# Fitting a minibinder to a DUF58 domain-containing protein

Let's begin with a tyrosine. It sits on a helix of our target, a DUF58 domain-containing protein from Planctomycetota, and the starting design gathers aromatic rings around it. Next to it lies a patch of leucines, bordered by charged side chains. Our binder has 81 residues. Everything I say about its structures and binding comes from computational prediction, not from measurement.

Here is the target, which may be one domain of the full protein: MKAASEPALDGLFDADFLESVQHLRVIARRVAPRGRFAEQRSRDRGHGLEFQDYRPYVAGDDLRAIDWTVYRRLGRVFLRLFEELEDLPVYLLPDVSRSLWLEDPPRVRAGLQCALALGAISLGHHDSVGLFPFSDDVATLLRPQAGKARLYNLADRLTEVERGGVTDLRRSLSRFGALGLREGLAVVISDFFDPGGLAAVTEALRGVRHRLLLVQLVRGTDRTPAAMDGDLRLVDCETAEVQDVSVTPAVLERYRDAYDRFADGLQSFARSRGAGLLAVDVERQIVPQLAELFEQGRFTV

And here is the starting binder: GKFEYVTRVDDHLIRVIIESDDDDDDDDDDAFDEAWFAVQTELAKLQSSLKENGNDEEIFEKKFKEIQEILKGKNITLELV

Structure prediction before any mutation:
């Protein structure tokens, strides 16, 4: 018997979560039949039939939801228009670096729950889904593929995730790009805390040649660490560096200011890139938060 | 078509068999995914119930039979390994 699961992932997909995901799939189909976090049309169809050459659509239009009788012409022309409407490949990149396993419950659980929920929505819209966990490098745990039982395969692979190393977003995303996958939607699920700071994060994300959806895993104490006071010895959980710090109101204010600059910078990057950015509070149930964002139209591509 | 897998509830291995009959829709991928949700939701409820009741084998057997009957009506067979 193969015993590869981490104990921290016991009960990752409980009944309440699974029922919530089923409800979210229904909501997503009714509100956005094609899915709000994926709007990219494939241009990899054979010999150069590209729909933009014949009708300019505004970015975000869903050709499947629009009146198809308007685009009907002759039998052959109609079939080519359907062939240009390929499902968008969705690549799930959950951060599994060491620091995400340290909290109680570990933040990585919320990330993997987000991955299943978003993957299930995408598979319900007939998108292909791949799974690429990362930390200091990226792994291919599931390639996007057609076939039966695709949700079983995704869920099975998610429960096989192992603790990763130190966060290196630049290396991980560079290695992901080297896989040569066709243009799709890359869903990066992380707290985006990288040793190189915001500059390293945005540089790494800028290099991604796919459309981006950023899922930021947040906790209230990220900005305001209420449990810290007095003289502390801080140990970096990924580098083991030690720093002695006297925690004062002035130190906490500087920390909050730095966190606010990080958060503002990530949001500004997402807007300038045209990337979606979802902040998911890991202390709340995951799926209801995703449902609210769908209903508010907060997902963009 | 037919799809099967093995899953675990506590110390029990369960073989799951999902079948479609001769009149099934061509959209089998969605049907298998919906069946997977149905199975895993019922088994997760069973696992929670065992956790609350100290892993009682009598409770497992009773609830497992109930789940077998519910899912049999959906062309899903559960077998203890």
């Amino acid at each position: 018997m193969k015993a590869a699961s981490e104990p921290a992932l016991d009960g990752l997909f409980d009944a309440d979560f699974l029922e919530s995901v089923q409800h979210l799939r229904v909501i997503a189909r009714r509100v956005a039949p094609r899915g709000r976090f994926a709007e990219q049309r494939s241009r990899d169809r054979g010999h150069g039939l590209e729909f933009q050459d014949y009708r300019p659509y505004v970015a975000g239009d869903d050709l499947r939801a629009i009146d198809w009788t308007v685009y009907r012409r002759l039998g052959r022309v109609f079939l080519r228009l359907f062939e240009e409407l390929e499902d968008l490949p969705v690549y799930l990149l959950p951060d599994v670096s060491r620091s995400l396993w340290l909290e109680d419950p570990p933040r990585v659980r919320a990330g993997l729950q987000c991955a299943l929920a978003l993957g299930a929505i995408s598979l319900g819209h007939h998108d292909s889904v791949g799974l690429f966990p990362f930390s200091d490098d990226v792994a291919t745990l599931l390639r996007p593929q057609a076939g039966k039982a695709r949700l079983y395969n995704l869920a099975d692979r998610l429960t096989e995730v192992e603790r990763g190393g130190v966060t290196d977003l630049r290396r991980s995303l560079s290695r992901f790009g080297a896989l040569g996958l066709r243009e799709g939607l890359a869903v990066v699920i992380s707290d985006f805390f990288d040793p190189g700071g915001l500059a390293a994060v945005t540089e790494a994300l800028r290099g991604v040649r796919h459309r981006l959806l950023l899922v930021q895993l947040v906790r209230g104490t990220d900005r305001t660490p209420a449990a810290m006071d007095g003289d502390l010895r801080l140990v970096d959980c990924e580098t083991a560096e030690v720093q002695d710090v006297s925690v004062t109101p002035a130190v906490l204010e500087r920390y909050r200011d730095a966190y606010d600059r990080f958060a503002d910078g990530l949001q500004s990057f997402a807007r300038s890139r045209g990337a979606g950015l979802l902040a998911v509070d890991v202390e709340r149930q995951i799926v209801p938060q995703l449902a609210e964002l769908f209903e508010q139209g907060r997902f963009t591509v | 078509g037919k799809f099967e897998y093995v899953t675990r509830v506590d110390d029990h291995l369960i073989r799951v068999i999902i079948e479609s009959d001769d009149d099934d829709d061509d959209d089998d991928d969605d049907a298998f995914d919906e069946a997977w949700f149905a199975v895993q939701t019922e088994l997760a409820k069973l696992q929670s119930s065992l956790k609350e009741n100290g892993n009682d084998e009598e409770i497992f057997e009773k609830k497992f039979k109930e789940i077998q009957e519910i899912l049999k009506g959906k062309n899903i067979t559960l077998e203890l390994v």

That tyrosine is the target's Tyr152, and the binder's first strand meets it with Phe3 and Tyr5. The binder's first helix supplies the other contacts. Its Trp36 touches Tyr152 too, and shares the target's Leu18 and Leu151 with its neighbor Phe37. Acidic residues on this helix pair with the target's Arg25, Lys148 and Arg150, while farther along, binder Lys45 pairs with target Glu19.

Each mutant is made from the running best and compared with it. Substitutions are always in the binder.

## Around the target's Lys148, Leu151 and Tyr152

We start with Asp29Gln + Phe32Tyr, and predicted affinity increases relative to the starting design. Both positions are on the binder's helix. Asp29 forms a salt bridge with the target's Arg150, whereas the glutamine has no lasting partner in this model. Phe32 rests against the target's Lys148, and the tyrosine extends that contact to Ala149. A ring with a polar tip plausibly suits a lysine, with its greasy stem and charged end, but we can't divide the credit between the substitutions. Both carry forward into the running best.

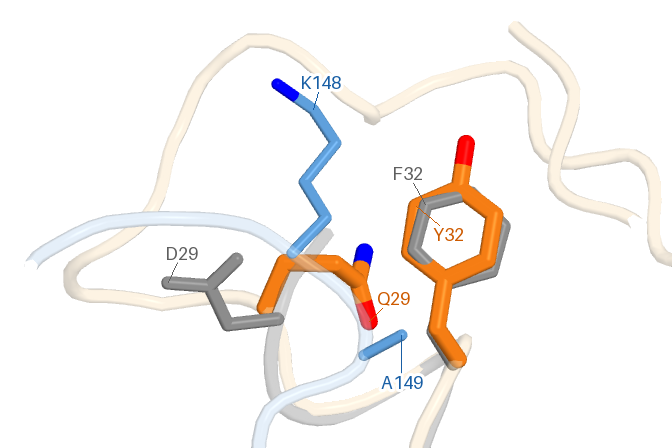
Asp29Gln + Phe32Tyr near target Lys148 and Ala149, with the old binder laid onto the new pose, old side chains in gray, new ones in orange and target residues in blue. Each close-up shows one of several predicted models, with close polar atoms joined by dashes; a bond that most other predictions lack is treated as absent in the text.

Next we evaluate Trp36Phe, and the result is predicted to be about as tight a binder as the running best. The smaller ring gives up the target's Leu18 but still reaches Leu151, Tyr152 and Ala155. Elsewhere, the backbone of binder Val6 gains a hydrogen bond to Tyr152, Asp33 pairs with target Arg25, and Thr41 touches target Ala15. These gains may offset the lost contact. A tie changes nothing, so Trp36 stays.

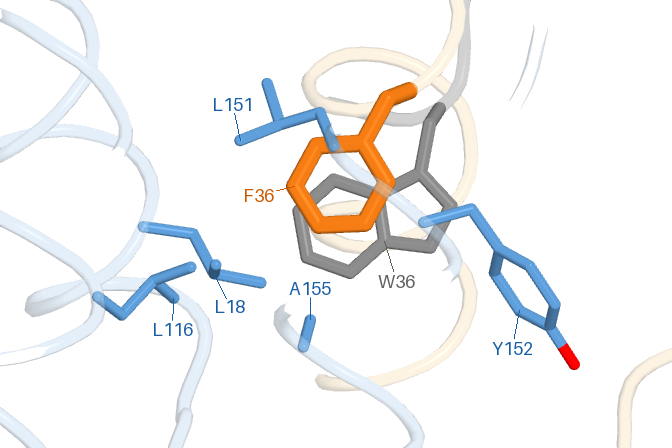
Trp36Phe among target Leu18, Leu116, Leu151, Tyr152 and Ala155.

The predicted consequence of Tyr5Phe + Trp36Phe is roughly preserved binding. On the strand, Phe5 lies against the target's Tyr152 as the tyrosine does. Phe36 again lets go of Leu18, and this time binder Phe37 does too, while Asp33 and Thr41 again pick up the target's Arg25 and Ala15. Tyr152 still has its rings around it, which may explain the tie. We keep neither substitution.

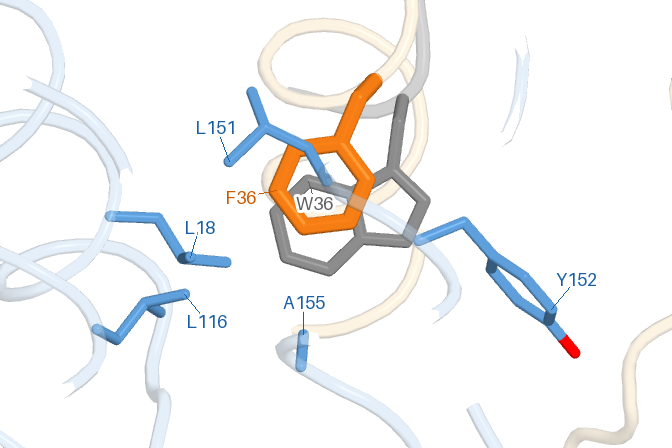
The Trp36Phe substitution of this double mutant, with target Leu18, Leu151, Tyr152 and Ala155.

Set Tyr32Arg against the running best, and its predicted binding is far inferior. Tyr32 covers the target's Lys148 and Ala149, but with arginine there, no reliable arrangement of the complex emerges. My inference is that trading a ring for a positive charge is costly beside Lys148, with Arg150 also close by. The tyrosine remains.

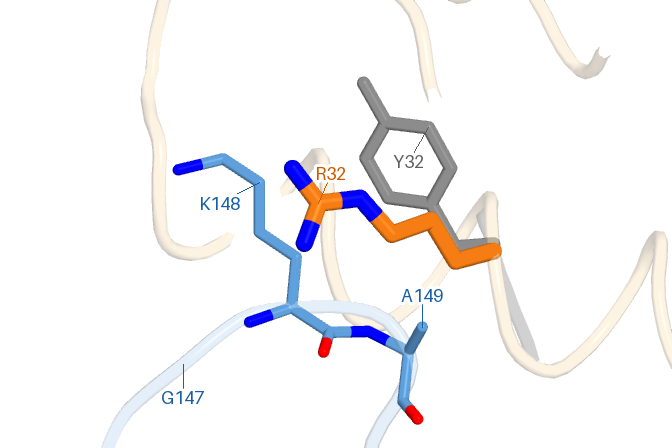
Tyr32Arg laid onto the earlier design's pose, beside target Gly147, Lys148 and Ala149.

With Asp24Glu + Asp33Pro, the binder appears in the prediction to bind much less tightly. We get no trustworthy pose to inspect. In the running best, Asp24 is a loop residue without a steady partner, whereas Asp33 sits against the target's Leu151 and hydrogen-bonds to its backbone. Proline cannot make that side-chain bond, and it tends to disrupt helices. It is the likelier culprit, though this pair doesn't prove it, and both substitutions are dropped.

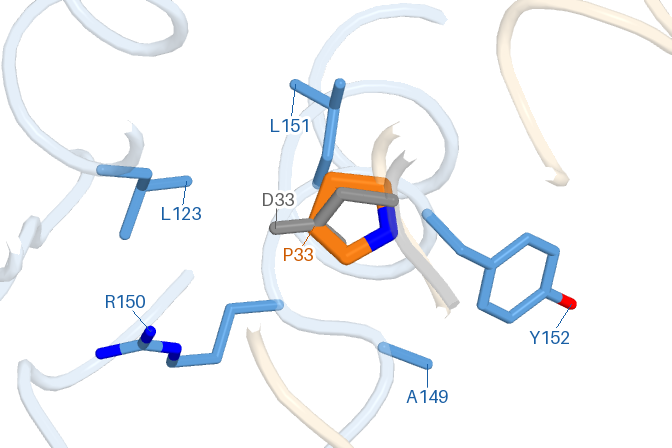
Asp33Pro laid onto the earlier design's pose, near target Ala149, Arg150, Leu151 and Tyr152.

## Between the target's Arg25 and Leu151

Put Glu34Asp + Phe37His on the binder, and predicted affinity decreases sharply. In the running best, Glu34 hydrogen-bonds to the target's Gln22 and pairs with Arg25. Phe37 nestles among Leu18, Val21, Gln22, Arg25 and Leu151. The mutant can't be placed with confidence. Histidine may be too polar for that largely greasy surface, but the acid is shortened at the same time, so this mutant alone can't settle the cause. We set it aside.

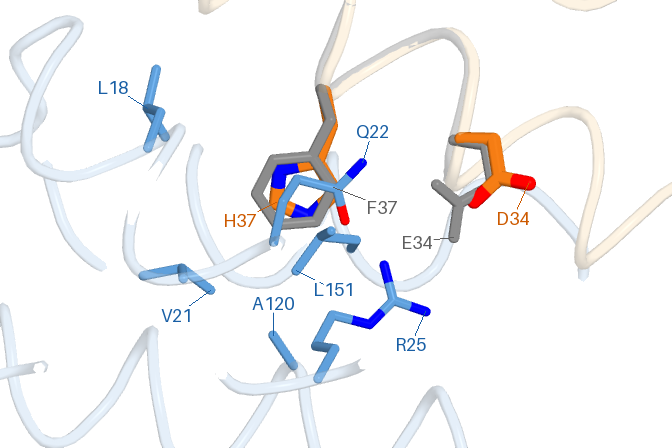
Glu34Asp + Phe37His laid onto the earlier design's pose, with target Leu18, Val21, Gln22, Arg25 and Leu151.

Now we evaluate Asp33Ser + Phe37Met, which is modelled as a much looser binder than the running best. Again the docking is uncertain. Serine is shorter than aspartate and uncharged, so it may not hold the backbone of the target's Leu151. Methionine is hydrophobic but more flexible than the ring it replaces. Either change could matter, or both, and neither is kept.

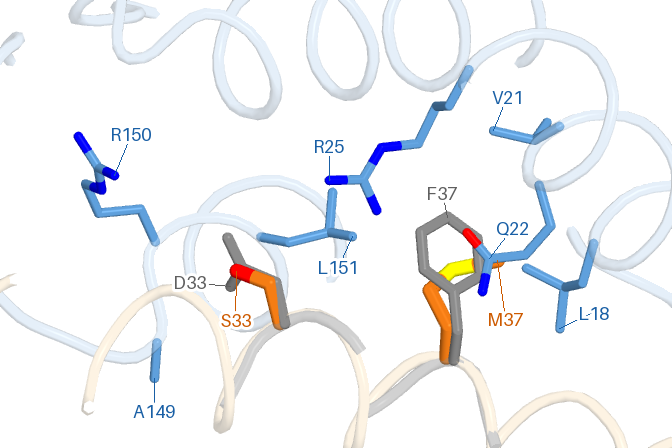
Asp33Ser + Phe37Met laid onto the earlier design's pose, near target Leu18, Gln22, Arg25, Arg150 and Leu151.

For Asp33Val + Phe37Arg, the computed consequence is greatly weakened binding. No dependable pose comes out, so we reason from chemistry. Valine has no side-chain group to bond with the Leu151 backbone, and arginine would bring a positive charge into a hydrophobic patch beside the target's Arg25. We can't separate those effects, and the running best stands.

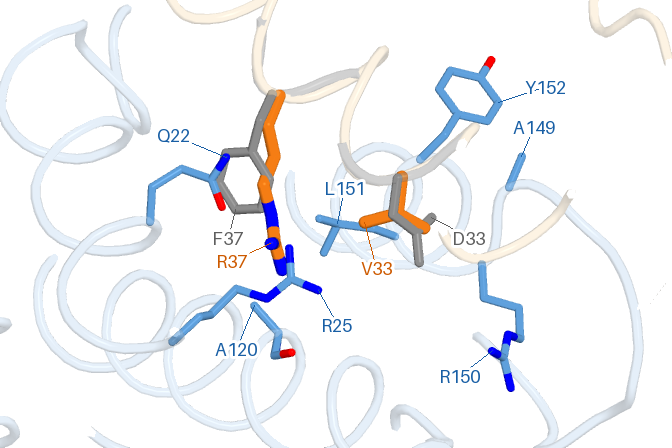
Asp33Val + Phe37Arg laid onto the earlier design's pose, near target Gln22, Arg25, Arg150 and Leu151.

## The binder's strand beside Tyr152

When Tyr5Trp is set against the running best, its predicted binding is inferior. The larger ring still meets the target's Tyr152. Binder Asp33 even gains a salt bridge to Arg25, and Lys45 a contact with Ala15. Those contacts don't explain the decline, but they do warn us that extra contacts needn't mean a better design. Tyr5 stays.

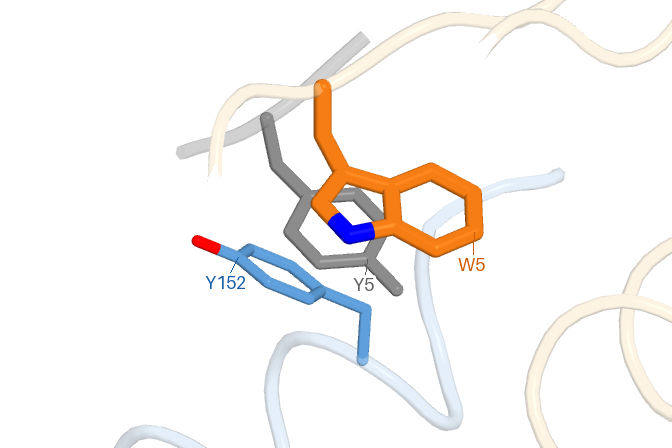
Tyr5Trp next to target Tyr152.

With Tyr5Phe alone, the modelled binder appears to hold the target far less tightly. The ring still lies on Tyr152, and binder Lys45 again picks up target Ala15, so the contacts offer no explanation. It's tempting to blame the missing hydroxyl, but remember that this same substitution ties when paired with Trp36Phe. Its effect seems to depend on context, and we keep the tyrosine.

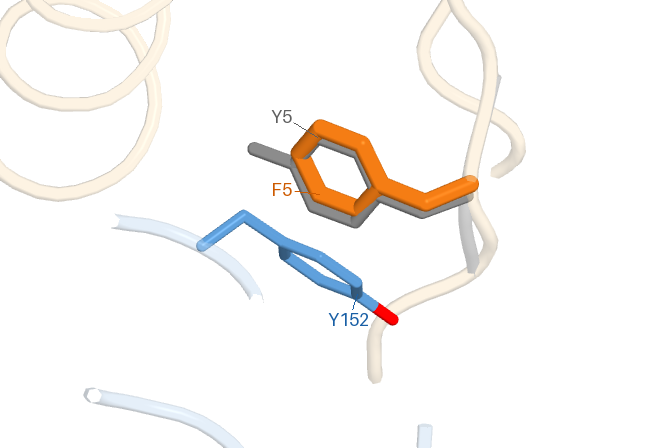
Tyr5Phe next to target Tyr152.

## Along the binder's helix and the loop before it

Place Glu34Asp on the binder by itself, and predicted affinity increases relative to the running best. Like the glutamate, the aspartate hydrogen-bonds to the target's Gln22 and pairs with Arg25, but it also forms a salt bridge with Arg29. The shorter side chain presumably holds its charge where both arginines can use it. This also points to histidine as the trouble in Glu34Asp + Phe37His. Asp34 joins the running best.

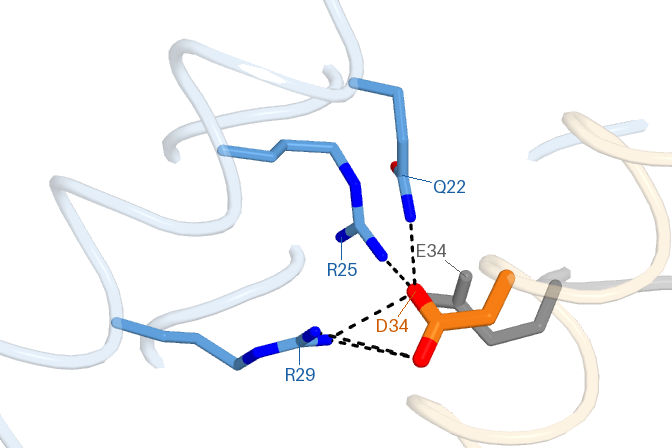
Glu34Asp with target Gln22, Arg25 and Arg29.

We then evaluate Asp22Ala + Trp36Phe, predicted to be about as tight a binder as this new running best. Binder position 22, in the loop, has no stable target contact either way. Phe36 once more loses Leu18 and keeps Leu151, Tyr152 and Ala155. The Val6 backbone bond to Tyr152 returns, and Thr41 and Lys45 touch the target's Ala15. Meanwhile, Phe3 leaves Tyr152, and Gln29 loses a contact and backbone hydrogen bond that it makes with target Gly147 in the running best. Gains and losses seem to cancel, and we adopt neither substitution.

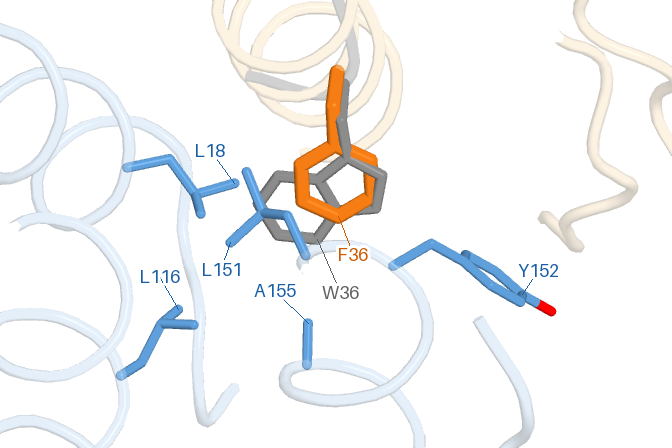
The Trp36Phe substitution of this pair, among target Leu18, Leu116, Leu151, Tyr152 and Ala155.

The expected consequence of Phe37Leu is essentially preserved binding. Leucine keeps the target's Val21, Gln22 and Leu151, but falls short of Leu18, Arg25 and Ala120, which the ring reaches in the running best. Its neighbors adjust: Trp36 trades Leu18 for Met1, the hydrogen bond to Gln22 passes from Asp34 to Thr41, and Asp33 regains its bond to the Leu151 backbone. So this position seems to need hydrophobic bulk, though not necessarily a ring. With no gain, Phe37 stays.

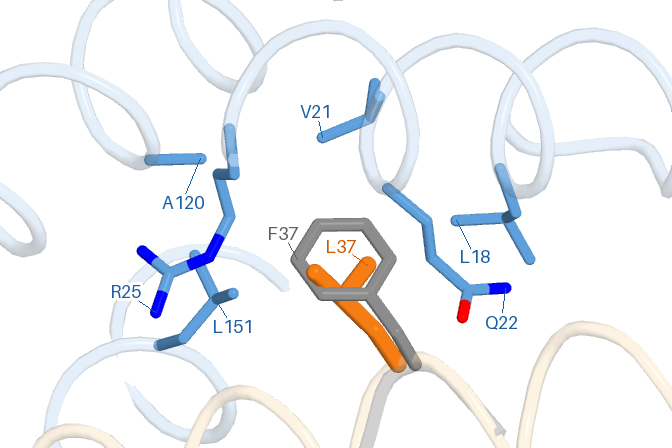
Phe37Leu among target Leu18, Val21, Gln22, Arg25, Ala120 and Leu151.

Compare Asp26Tyr with the running best, and its predicted binding is practically indistinguishable. This position lies early in the binder's helix, and neither side chain engages the target consistently. That probably explains why such a big chemical change matters so little. We leave the aspartate in place.

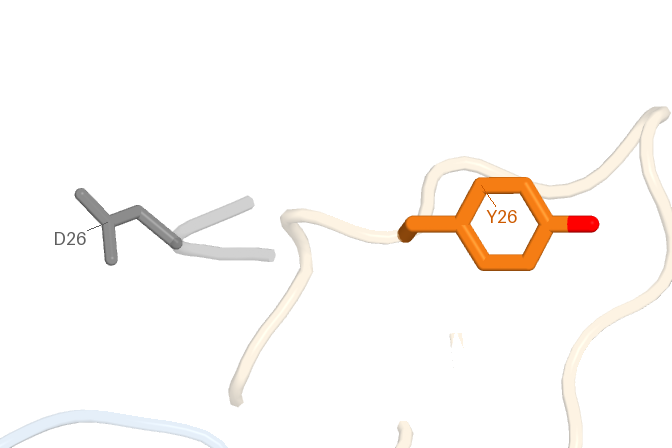
Asp26Tyr, with the old binder laid onto the new pose and no target residue close enough to be drawn.

With Ala44Leu, the binder appears, by prediction, to bind far less tightly. Alanine sits against the target's Asp14 and Ala15. Leucine keeps both and adds Leu18, and Asp33 recovers its bond to the Leu151 backbone. But binder Phe3 loses Lys148, and Phe37 loses Ala120. I infer that the helix lies close to the target here, so added bulk shifts the binder and disturbs packing elsewhere. Ala44 is retained.

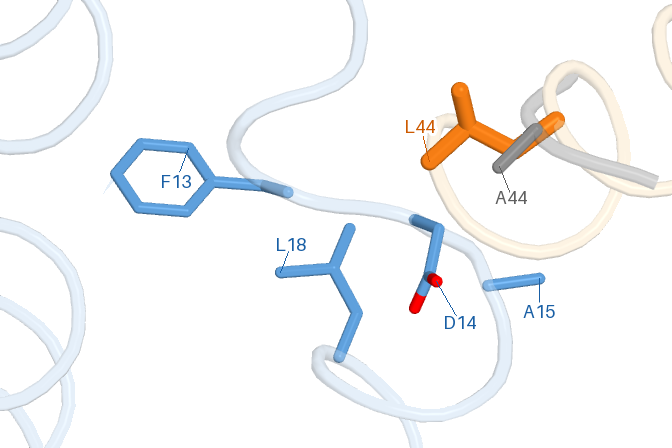
Ala44Leu beside target Phe13, Asp14, Ala15 and Leu18.

Introduce Trp36Met, and predicted affinity decreases steeply relative to the running best. Tryptophan spans the target's Leu18, Leu151, Tyr152 and Ala155, while the methionine mutant has no convincing placement. Since phenylalanine is tolerated here, the surface seems to call for a flat, rigid ring, and hydrophobicity alone may not be enough. We keep Trp36.

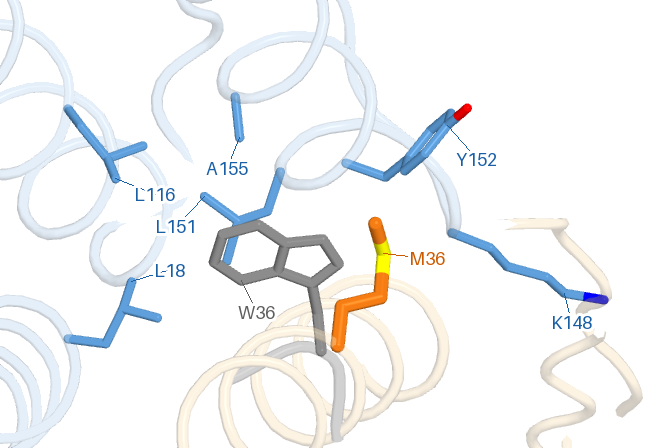
Trp36Met laid onto the earlier design's pose, among target Leu18, Leu151, Tyr152 and Ala155.

## The interface as a whole

The best design overall carries Asp29Gln + Phe32Tyr + Glu34Asp. It is predicted to bind far better than the starting design, and its interface is modelled with confidence.

Here is its sequence: GKFEYVTRVDDHLIRVIIESDDDDDDDDQDAYDDAWFAVQTELAKLQSSLKENGNDEEIFEKKFKEIQEILKGKNITLELV

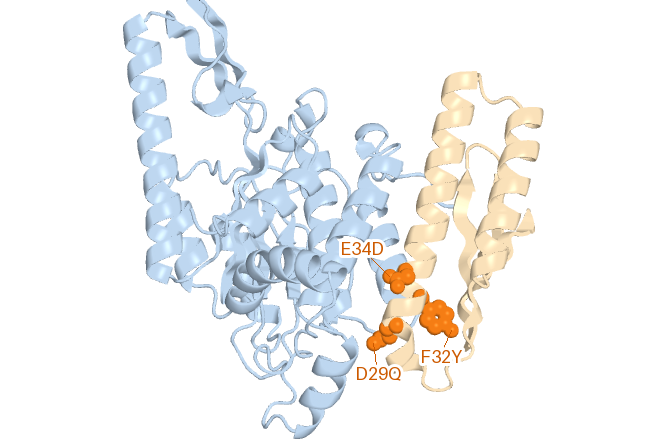
The whole final complex, with the target in pale blue, the binder in pale orange and the side chains that differ from the start as orange spheres.

So what does this target want? At the center, the predictions favor an aromatic ring at binder position 36, against the target's Leu151 and Tyr152, and a hydrophobic side chain at 37, where phenylalanine or leucine serves. On the strand, Phe3 and Tyr5 cover Tyr152, and tyrosine is the safest choice tried at 5.

Around that center, they favor acids facing the target's positive charges. In the final model, binder Asp34 pairs with Arg25 and Arg29, Asp30 and Asp33 with Arg150, and Asp25 with Lys148. Tyr32 rests on Lys148, and its companion Gln29 bonds to the Gly147 backbone. At the other end, they favor a small residue at 44, near the salt bridge from binder Lys45 to target Glu19.

They argue against arginine at 32, methionine at 36 and leucine at 44, and, less directly, against polar or positive side chains at 37. Every mutant that replaces Asp33 also fares badly, although always alongside another substitution, so the cautious choice is to keep that aspartate.